Shaping a minibinder against a bacterial antitoxin

A phenylalanine, one residue from the end of the chain, marks the binding site on this target, a bacterial toxin-antitoxin system antitoxin of the TIGR02293 family. All structures and binding effects here are computed rather than measured, and may be mistaken.

The target sequence: MNVIEKVSADSLLGGQSVFPRSPRSGLEWVEVVRHGISSRALDAMLKSIGLSQAELAQALDIPERTLARRKREGVLSREESAKLLRLARVAARAAEVFDDLDLALAWLKTPVAALEDATPLSLVDTDIGTDSVMDTLGRIEHGVFA

The starting 90-residue binder: SLSKEEKEELEKFFSFLYKEIQTDEPKIINEEAKKIVEAEGDEAESELKKLLSKLVEEAKKNPEVAALAKLFKRKMAKISDDFKEFVDSV

Here is the predicted structure of the unmutated complex.
């Protein structure tokens, strides 16, 4: 009955085409970020969450020109990789809570009252905003699914 | 007719919706959910239909409510196939 495959941060970022060995732990993700994530993950993320390049740049708080340069270089910096992974983790967590990627993505783009009518997507450019989004997802999970 | 488990999940969802959204419409909806918990038989089913209709209308105006309503329908479908059919009919 579970016809929906689990959505994960690595799958949103391109799966095996970007990560030949899927990171299994937070410590493995630390090493991936330190080395720099392949810039192919940018295009994978755009397709996964249905954003334009301009929208992705805004959500990551990375200038669009910088992202274009990284695509030519093939790899993101450590800081850019951390920002991209953070967004992917929020999207994966939302997909887990809503048990539907499309519904989760719609929610991420919707003003949310608990977030002072900000969209969750507009808050994940900072760690503090991301914490607020993750807290909201936790409340949804426990308030609906207990 | 609604089981005790179904009534408890309804009250929990609408109380959560009221707390999370914090607007006048969810407050009204939460008061109606209390009526369902206290009602019996046909009265409970009648009140549920009214409540679900209001939820559908609010979901049209508020995408956050729409997302939460869809999630709720999935949870209730796991409790009972009969309840799933009832909820889907609204």
């Amino acid at each position: 009955m579970n016809v929906i495959e689990k959505v994960s941060a690595d799958s949103l970022l391109g799966g095996q085409s970007v990560f030949p060995r899927s990171p299994r732990s937070g410590l493995e993700w630390v090493e991936v970020v330190r080395h720099g994530i392949s810039s192919r993950a940018l295009d994978a993320m755009l397709k996964s969450i249905g954003l334009s390049q301009a929208e992705l740049a805004q959500a990551l708080d990375i200038p669009e020109r910088t992202l274009a340069r990284r695509k030519r270089e093939g790899v993101l910096s450590r800081e850019e990789s951390a920002k991209l992974l953070r967004l992917a983790r929020v999207a994966a967590r939302a997909a887990e809570v809503f048990d539907d990627l499309d519904l989760a993505l719609a929610w991420l783009k919707t003003p949310v009252a608990a977030l002072e009518d900000a969209t969750p997507l507009s808050l994940v450019d900072t760690d503090i905003g991301t914490d607020s989004v993750m807290d909201t997802l936790g409340r949804i999970e426990h308030g609906v699914f207990a | 007719s609604l089981s005790k488990e179904e009534k408890e999940e309804l009250e929990k969802f609408f109380s959560f919706l009221y707390k999370e959204i914090q607007t006048d419409e969810p407050k009204i909806i939460n008061e109606e959910a209390k009526k369902i918990v206290e009602a019996e038989g046909d009265e409970a089913e009648s009140e549920l239909k009214k409540l679900l209709s209001k939820l559908v209308e609010e979901a049209k105006k508020n995408p956050e409510v729409a997302a939460l309503a869809k999630l709720f329908k999935r949870k209730m479908a796991k409790i009972s196939d009969d309840f799933k059919e009832f909820v889907d009919s609204v």

The binder's helix 1 lies along the target's tail, from Arg139 onward, while helix 4 reaches from target Val112 across to Phe98 and Phe145. Each round mutates the reference, meaning the best design so far.

In round 1, E9N likely makes the binder much tighter than the starting design. Binder Glu9, on helix 1, only grazes target Val144, whereas Asn9 rests against Phe145. A neutral amide may suit this nonpolar neighbour better than a charge does. Although binder Pro63 loses its packing against target Thr110, this variant becomes the reference.

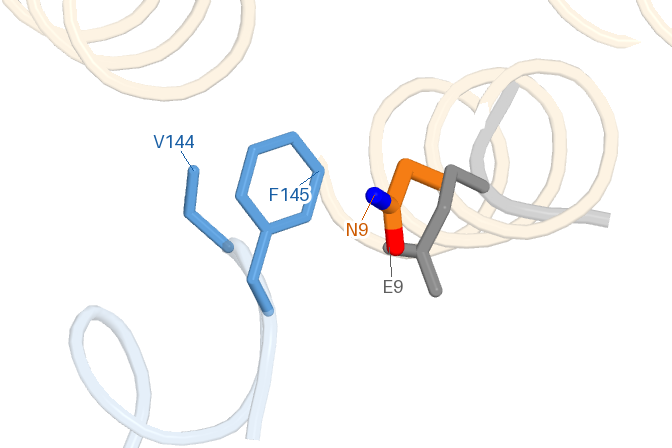
E9N beside target Val144 and Phe145, with the old side chain gray, the new one orange and target residues blue. The close-ups each come from a single predicted structure, whose polar contacts are dashed; only those that persist from model to model count as bonds in the text.

When round 2 introduces K12Q, F16M and A66K, predicted binding is greatly weakened. In the reference, binder Lys12 hydrogen-bonds to the backbone of target His142 and touches Gly143. Binder Phe16 covers target Arg139, Ile140, Gly143 and Val144, while binder Ala66 has no stable contact. The variant cannot be placed reliably; disturbing helix 1 is a plausible cause, but no single mutation can be blamed.

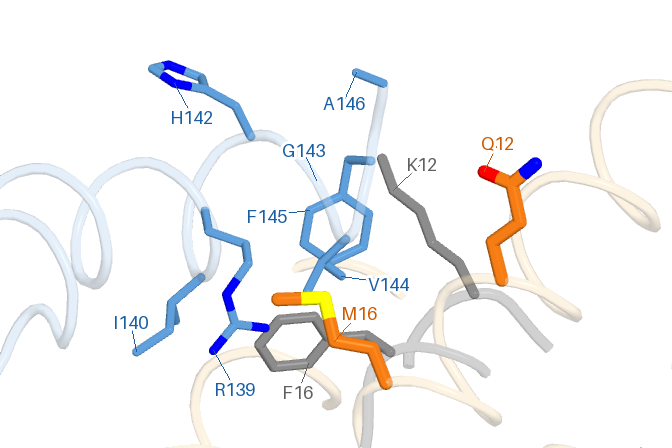
F16M and K12Q beside target residues Arg139 through Ala146.

Upon F72D in round 3, the complex is predicted to form far less readily. Binder Phe72, on helix 4, leans against target Phe145, and with aspartate no convincing binding arrangement emerges. A short, charged group is probably a poor substitute for a ring in this water-avoiding contact.

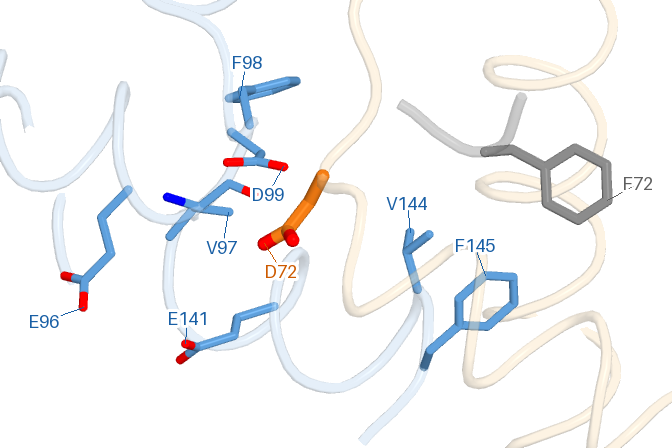
F72D laid onto the reference pose, with target residues including Phe98, Val144 and Phe145.

In round 4, A67I likely makes the binder much looser than the reference. Binder Ala67, on helix 4, lightly brushes target Phe98, Leu103 and Trp107, and the isoleucine variant has no dependable bound model. Isoleucine branches right beside the backbone, which may be awkward in this space.

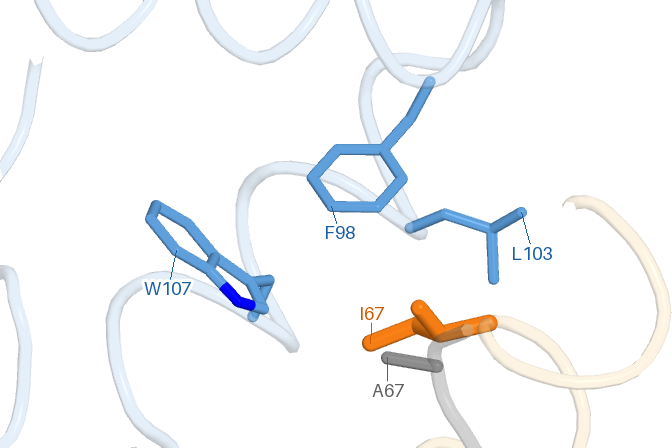
A67I among target Phe98, Leu103 and Trp107.

When N9E, K12E and F16R enter together in round 5, modelled binding drops sharply. These mutations replace the binder's partners for target Phe145, the His142 backbone and the patch around Ile140, leaving the pose uncertain. Returning to Glu9 undoes the earlier gain, and binder Arg16 might repel target Arg139, though the effects cannot be separated.

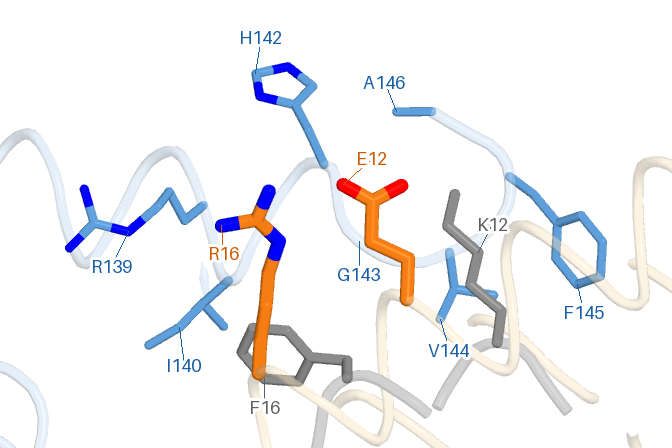
F16R and K12E beside target residues Arg139 through Ala146.

With E64Y in round 6, the complex is expected to form much less readily. Binder Glu64, early in helix 4, lies against target Val112 and hydrogen-bonds to the backbone of Ala113. The tyrosine variant finds no clear placement, perhaps because a bulky ring cannot reproduce the carboxylate's hydrogen bond.

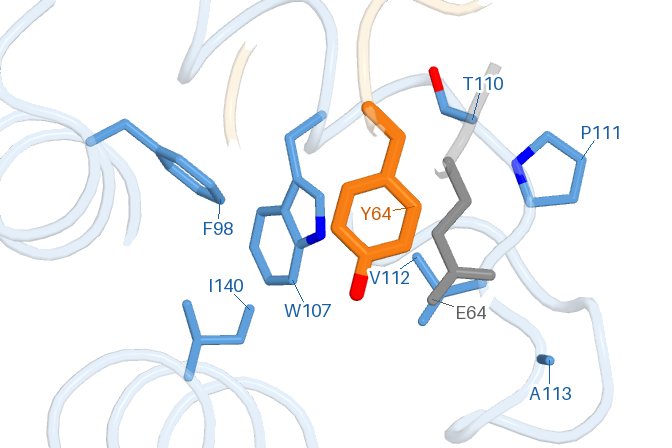
E64Y with target residues including Trp107, Val112 and Ala113.

In round 7, K12W, P63S and K75A likely give a far looser binder. Together they remove binder Lys12's bond to target His142, binder Pro63's faint touch on target Thr110 and binder Lys75's packing against target Phe145. No trustworthy pose remains to show which loss matters most.

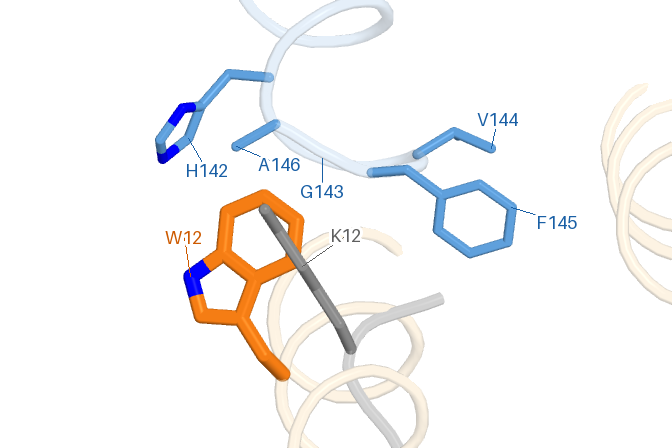
K12W laid onto the reference pose, beside target His142 through Ala146.

When round 8 brings in N9D, predicted binding is greatly weakened. Binder Asn9 touches target Phe145, but Asp9 holds no lasting contact with the target. Because the two side chains are nearly the same shape, and glutamate also fares worse here, negative charge is the probable problem.

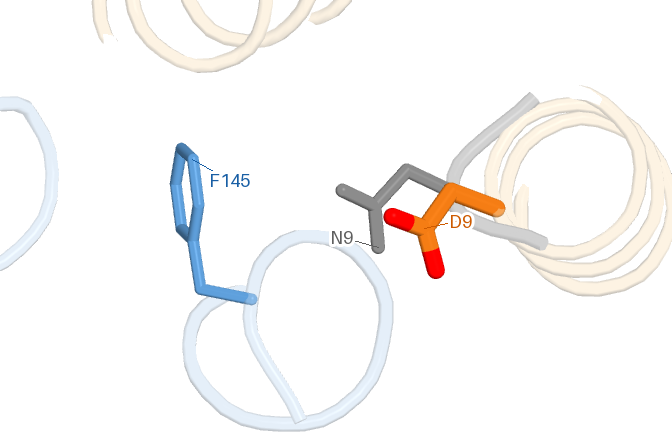
N9D beside target Phe145.

Upon K75V in round 9, the modelled complex forms far less readily. Binder Lys75, on helix 4, lies against target Phe145, while the valine variant cannot be positioned with confidence. Lysine's long hydrocarbon stem can serve as a nonpolar surface; valine may lack the reach, and is also less suited to helices.

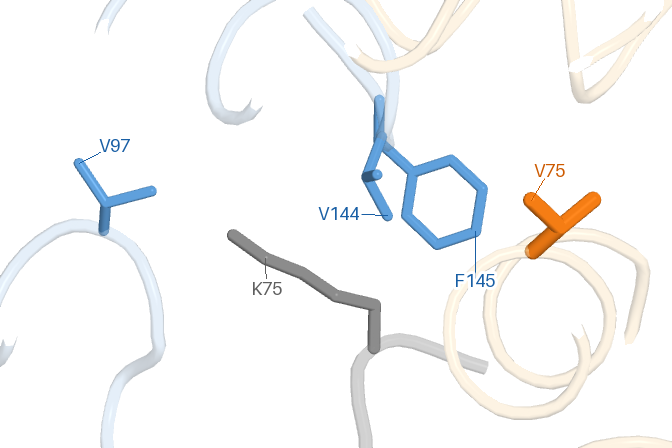
K75V laid onto the reference pose, near target Val97, Val144 and Phe145.

In round 10, F16L, E20M and E64S likely loosen binding considerably. The binder gives up its ring over target Ile140 and Val144, its salt bridge to Arg139 and the carboxylate that bonds to Ala113. The resulting pose is unreliable, and any of these changes could contribute.

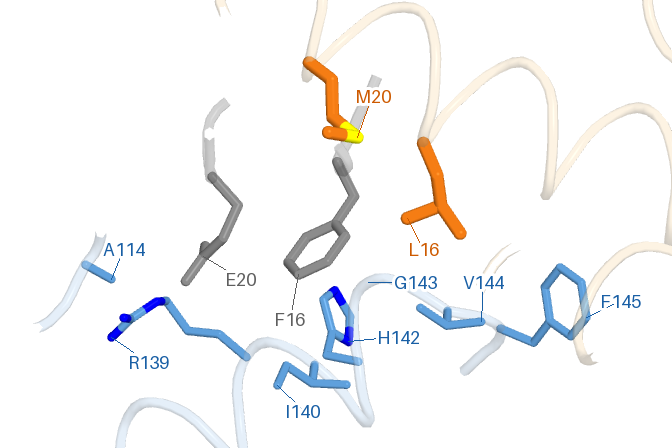
F16L and E20M laid onto the reference pose, with target residues including Arg139, Ile140 and Val144.

When F72V is introduced in round 11, computed binding is much weaker. The binder again loses a ring that meets target Phe145, and no settled arrangement results. Since both nonpolar valine and charged aspartate fare badly, position 72 seems to need size or aromatic shape, possibly for the binder's own fold as well.

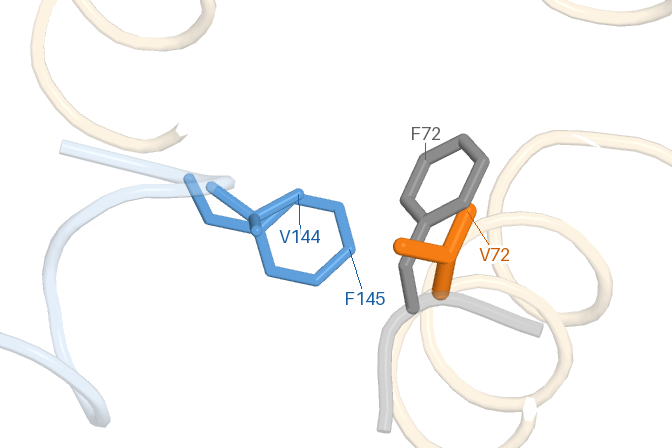
F72V beside target Val144 and Phe145.

With F13Y in round 12, the complex is predicted to form much less readily. Binder Phe13, on helix 1, presses against target Val144, and the tyrosine variant yields no credible pose. Tyrosine adds only a hydroxyl, which suggests that this spot lacks either room or a hydrogen-bond partner for it.

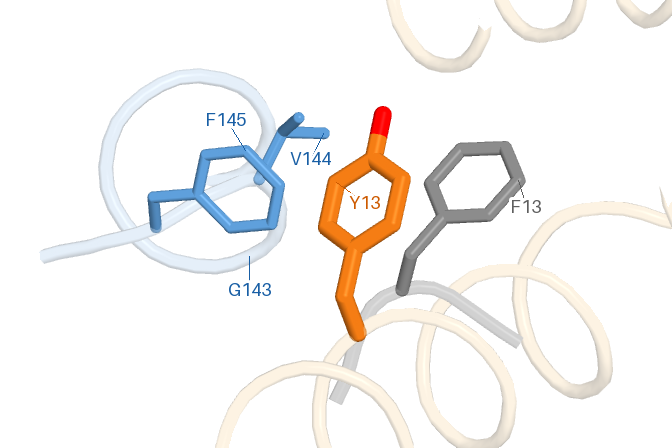
F13Y laid onto the reference pose, near target Gly143, Val144 and Phe145.

In round 13, K73L likely makes the binder much tighter than the reference, which so far carries only E9N. Neither Lys73 nor Leu73, on binder helix 4, keeps contact with the target, and binder Arg74 loses its hydrogen bond to the backbone of target Asp99. The contacts do not explain the gain, though leucine might steady the binder's fold. K73L is carried forward.

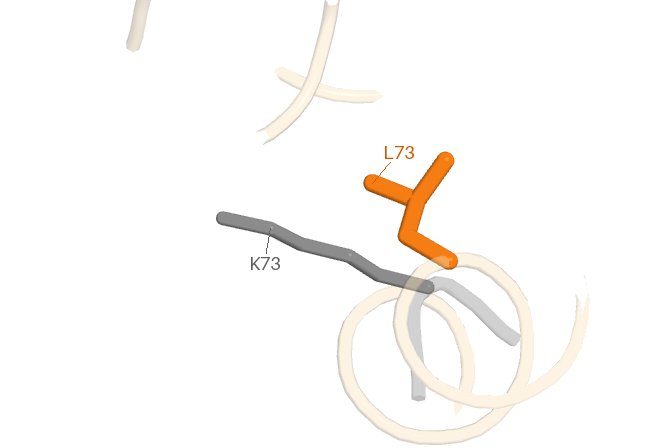
K73L, with no target residue near enough to draw.

When round 14 adds L10I, D24E and I29L, predicted binding is improved. Binder position 10 lies on helix 1 and positions 24 and 29 on helix 2, and none engages the target steadily before or after. Elsewhere, binder Ile21 now meets target Ala113, hinting at an indirect adjustment that cannot be assigned to one mutation. All three join the reference.

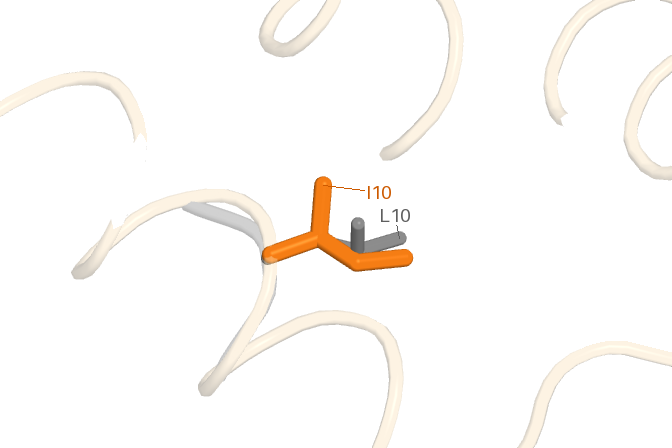
L10I, with no target residue near enough to draw.

Upon F16E, A33V and E64N in round 15, the complex is expected to form far less readily. Binder Ala33, on helix 2, has no regular target partner, but Phe16 and Glu64 engage the target around Ile140 and Ala113 respectively. The variant's placement is uncertain. Its decline fits earlier rounds that alter those two positions, without isolating either.

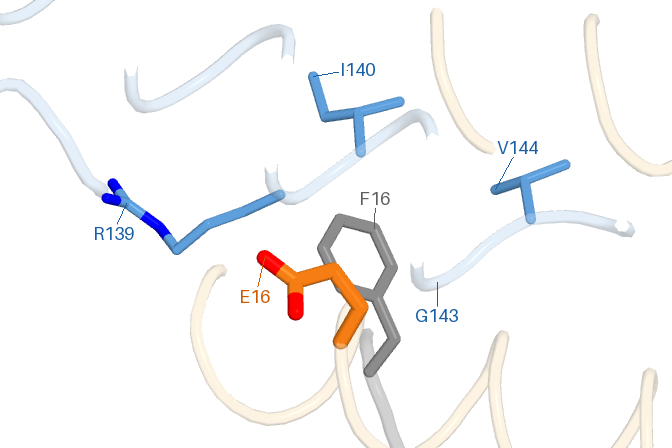
F16E beside target Arg139, Ile140, Gly143 and Val144.

In round 16, A67L likely leaves the binder neither tighter nor looser. Binder Ala67 now sits against target Trp107, and Leu67 also reaches Ala106 and Thr110. Binder Glu20 adds packing against target Arg139, and binder Arg74 regains its bond to target Asp99, yet the extra contacts bring no clear benefit and Ala67 stays. The contrast with isoleucine suggests that branching matters more than bulk, although the reference has changed in between.

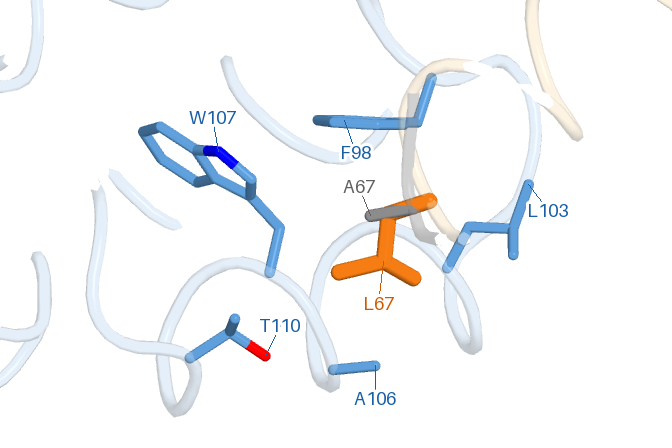
A67L among target Phe98, Leu103, Ala106, Trp107 and Thr110.

The best design overall comes from round 14, carries E9N, L10I, D24E, I29L and K73L, and is predicted to bind far better than the start, with a confidently modelled interface.

Its sequence: SLSKEEKENIEKFFSFLYKEIQTEEPKILNEEAKKIVEAEGDEAESELKKLLSKLVEEAKKNPEVAALAKLFLRKMAKISDDFKEFVDSV

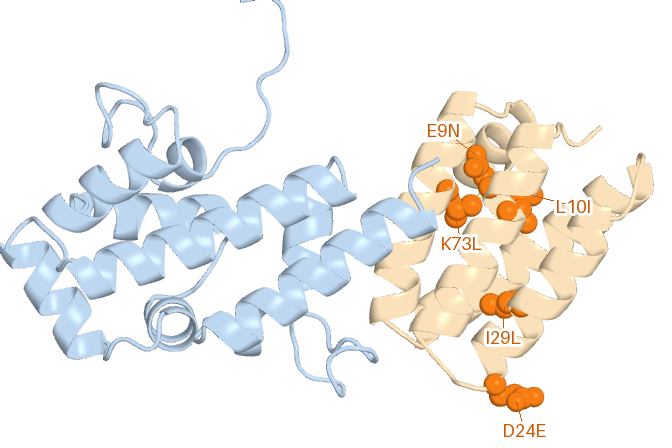
The final complex, with the target pale blue, the binder pale orange and side chains that differ from the start as orange spheres.

The predictions favor a binder that surrounds the target's nonpolar tail with phenylalanines at 13 and 16 and the long stem of Lys75, although position 16 is only ever mutated alongside others. They also favor neutral Asn9 and aromatic Phe72, which meet target Phe145 in earlier models but are not among the final contacts. Binder Leu68 and Leu71 cover target Ile140, Phe98 and Val144, while alanine or leucine at 67 suits target Trp107.

Around this core, the models keep polar links from binder Lys12 and Glu64 to the target backbone, and salt bridges from binder Glu20, Arg74 and Lys78 to target Arg139, Asp100 and Asp99 respectively. Away from the interface, they favor binder Leu73 and the combination of Ile10, Glu24 and Leu29. They argue against negative charge at binder position 9, tyrosine at 13 or 64, isoleucine at 67, small side chains at 72 and valine at 75.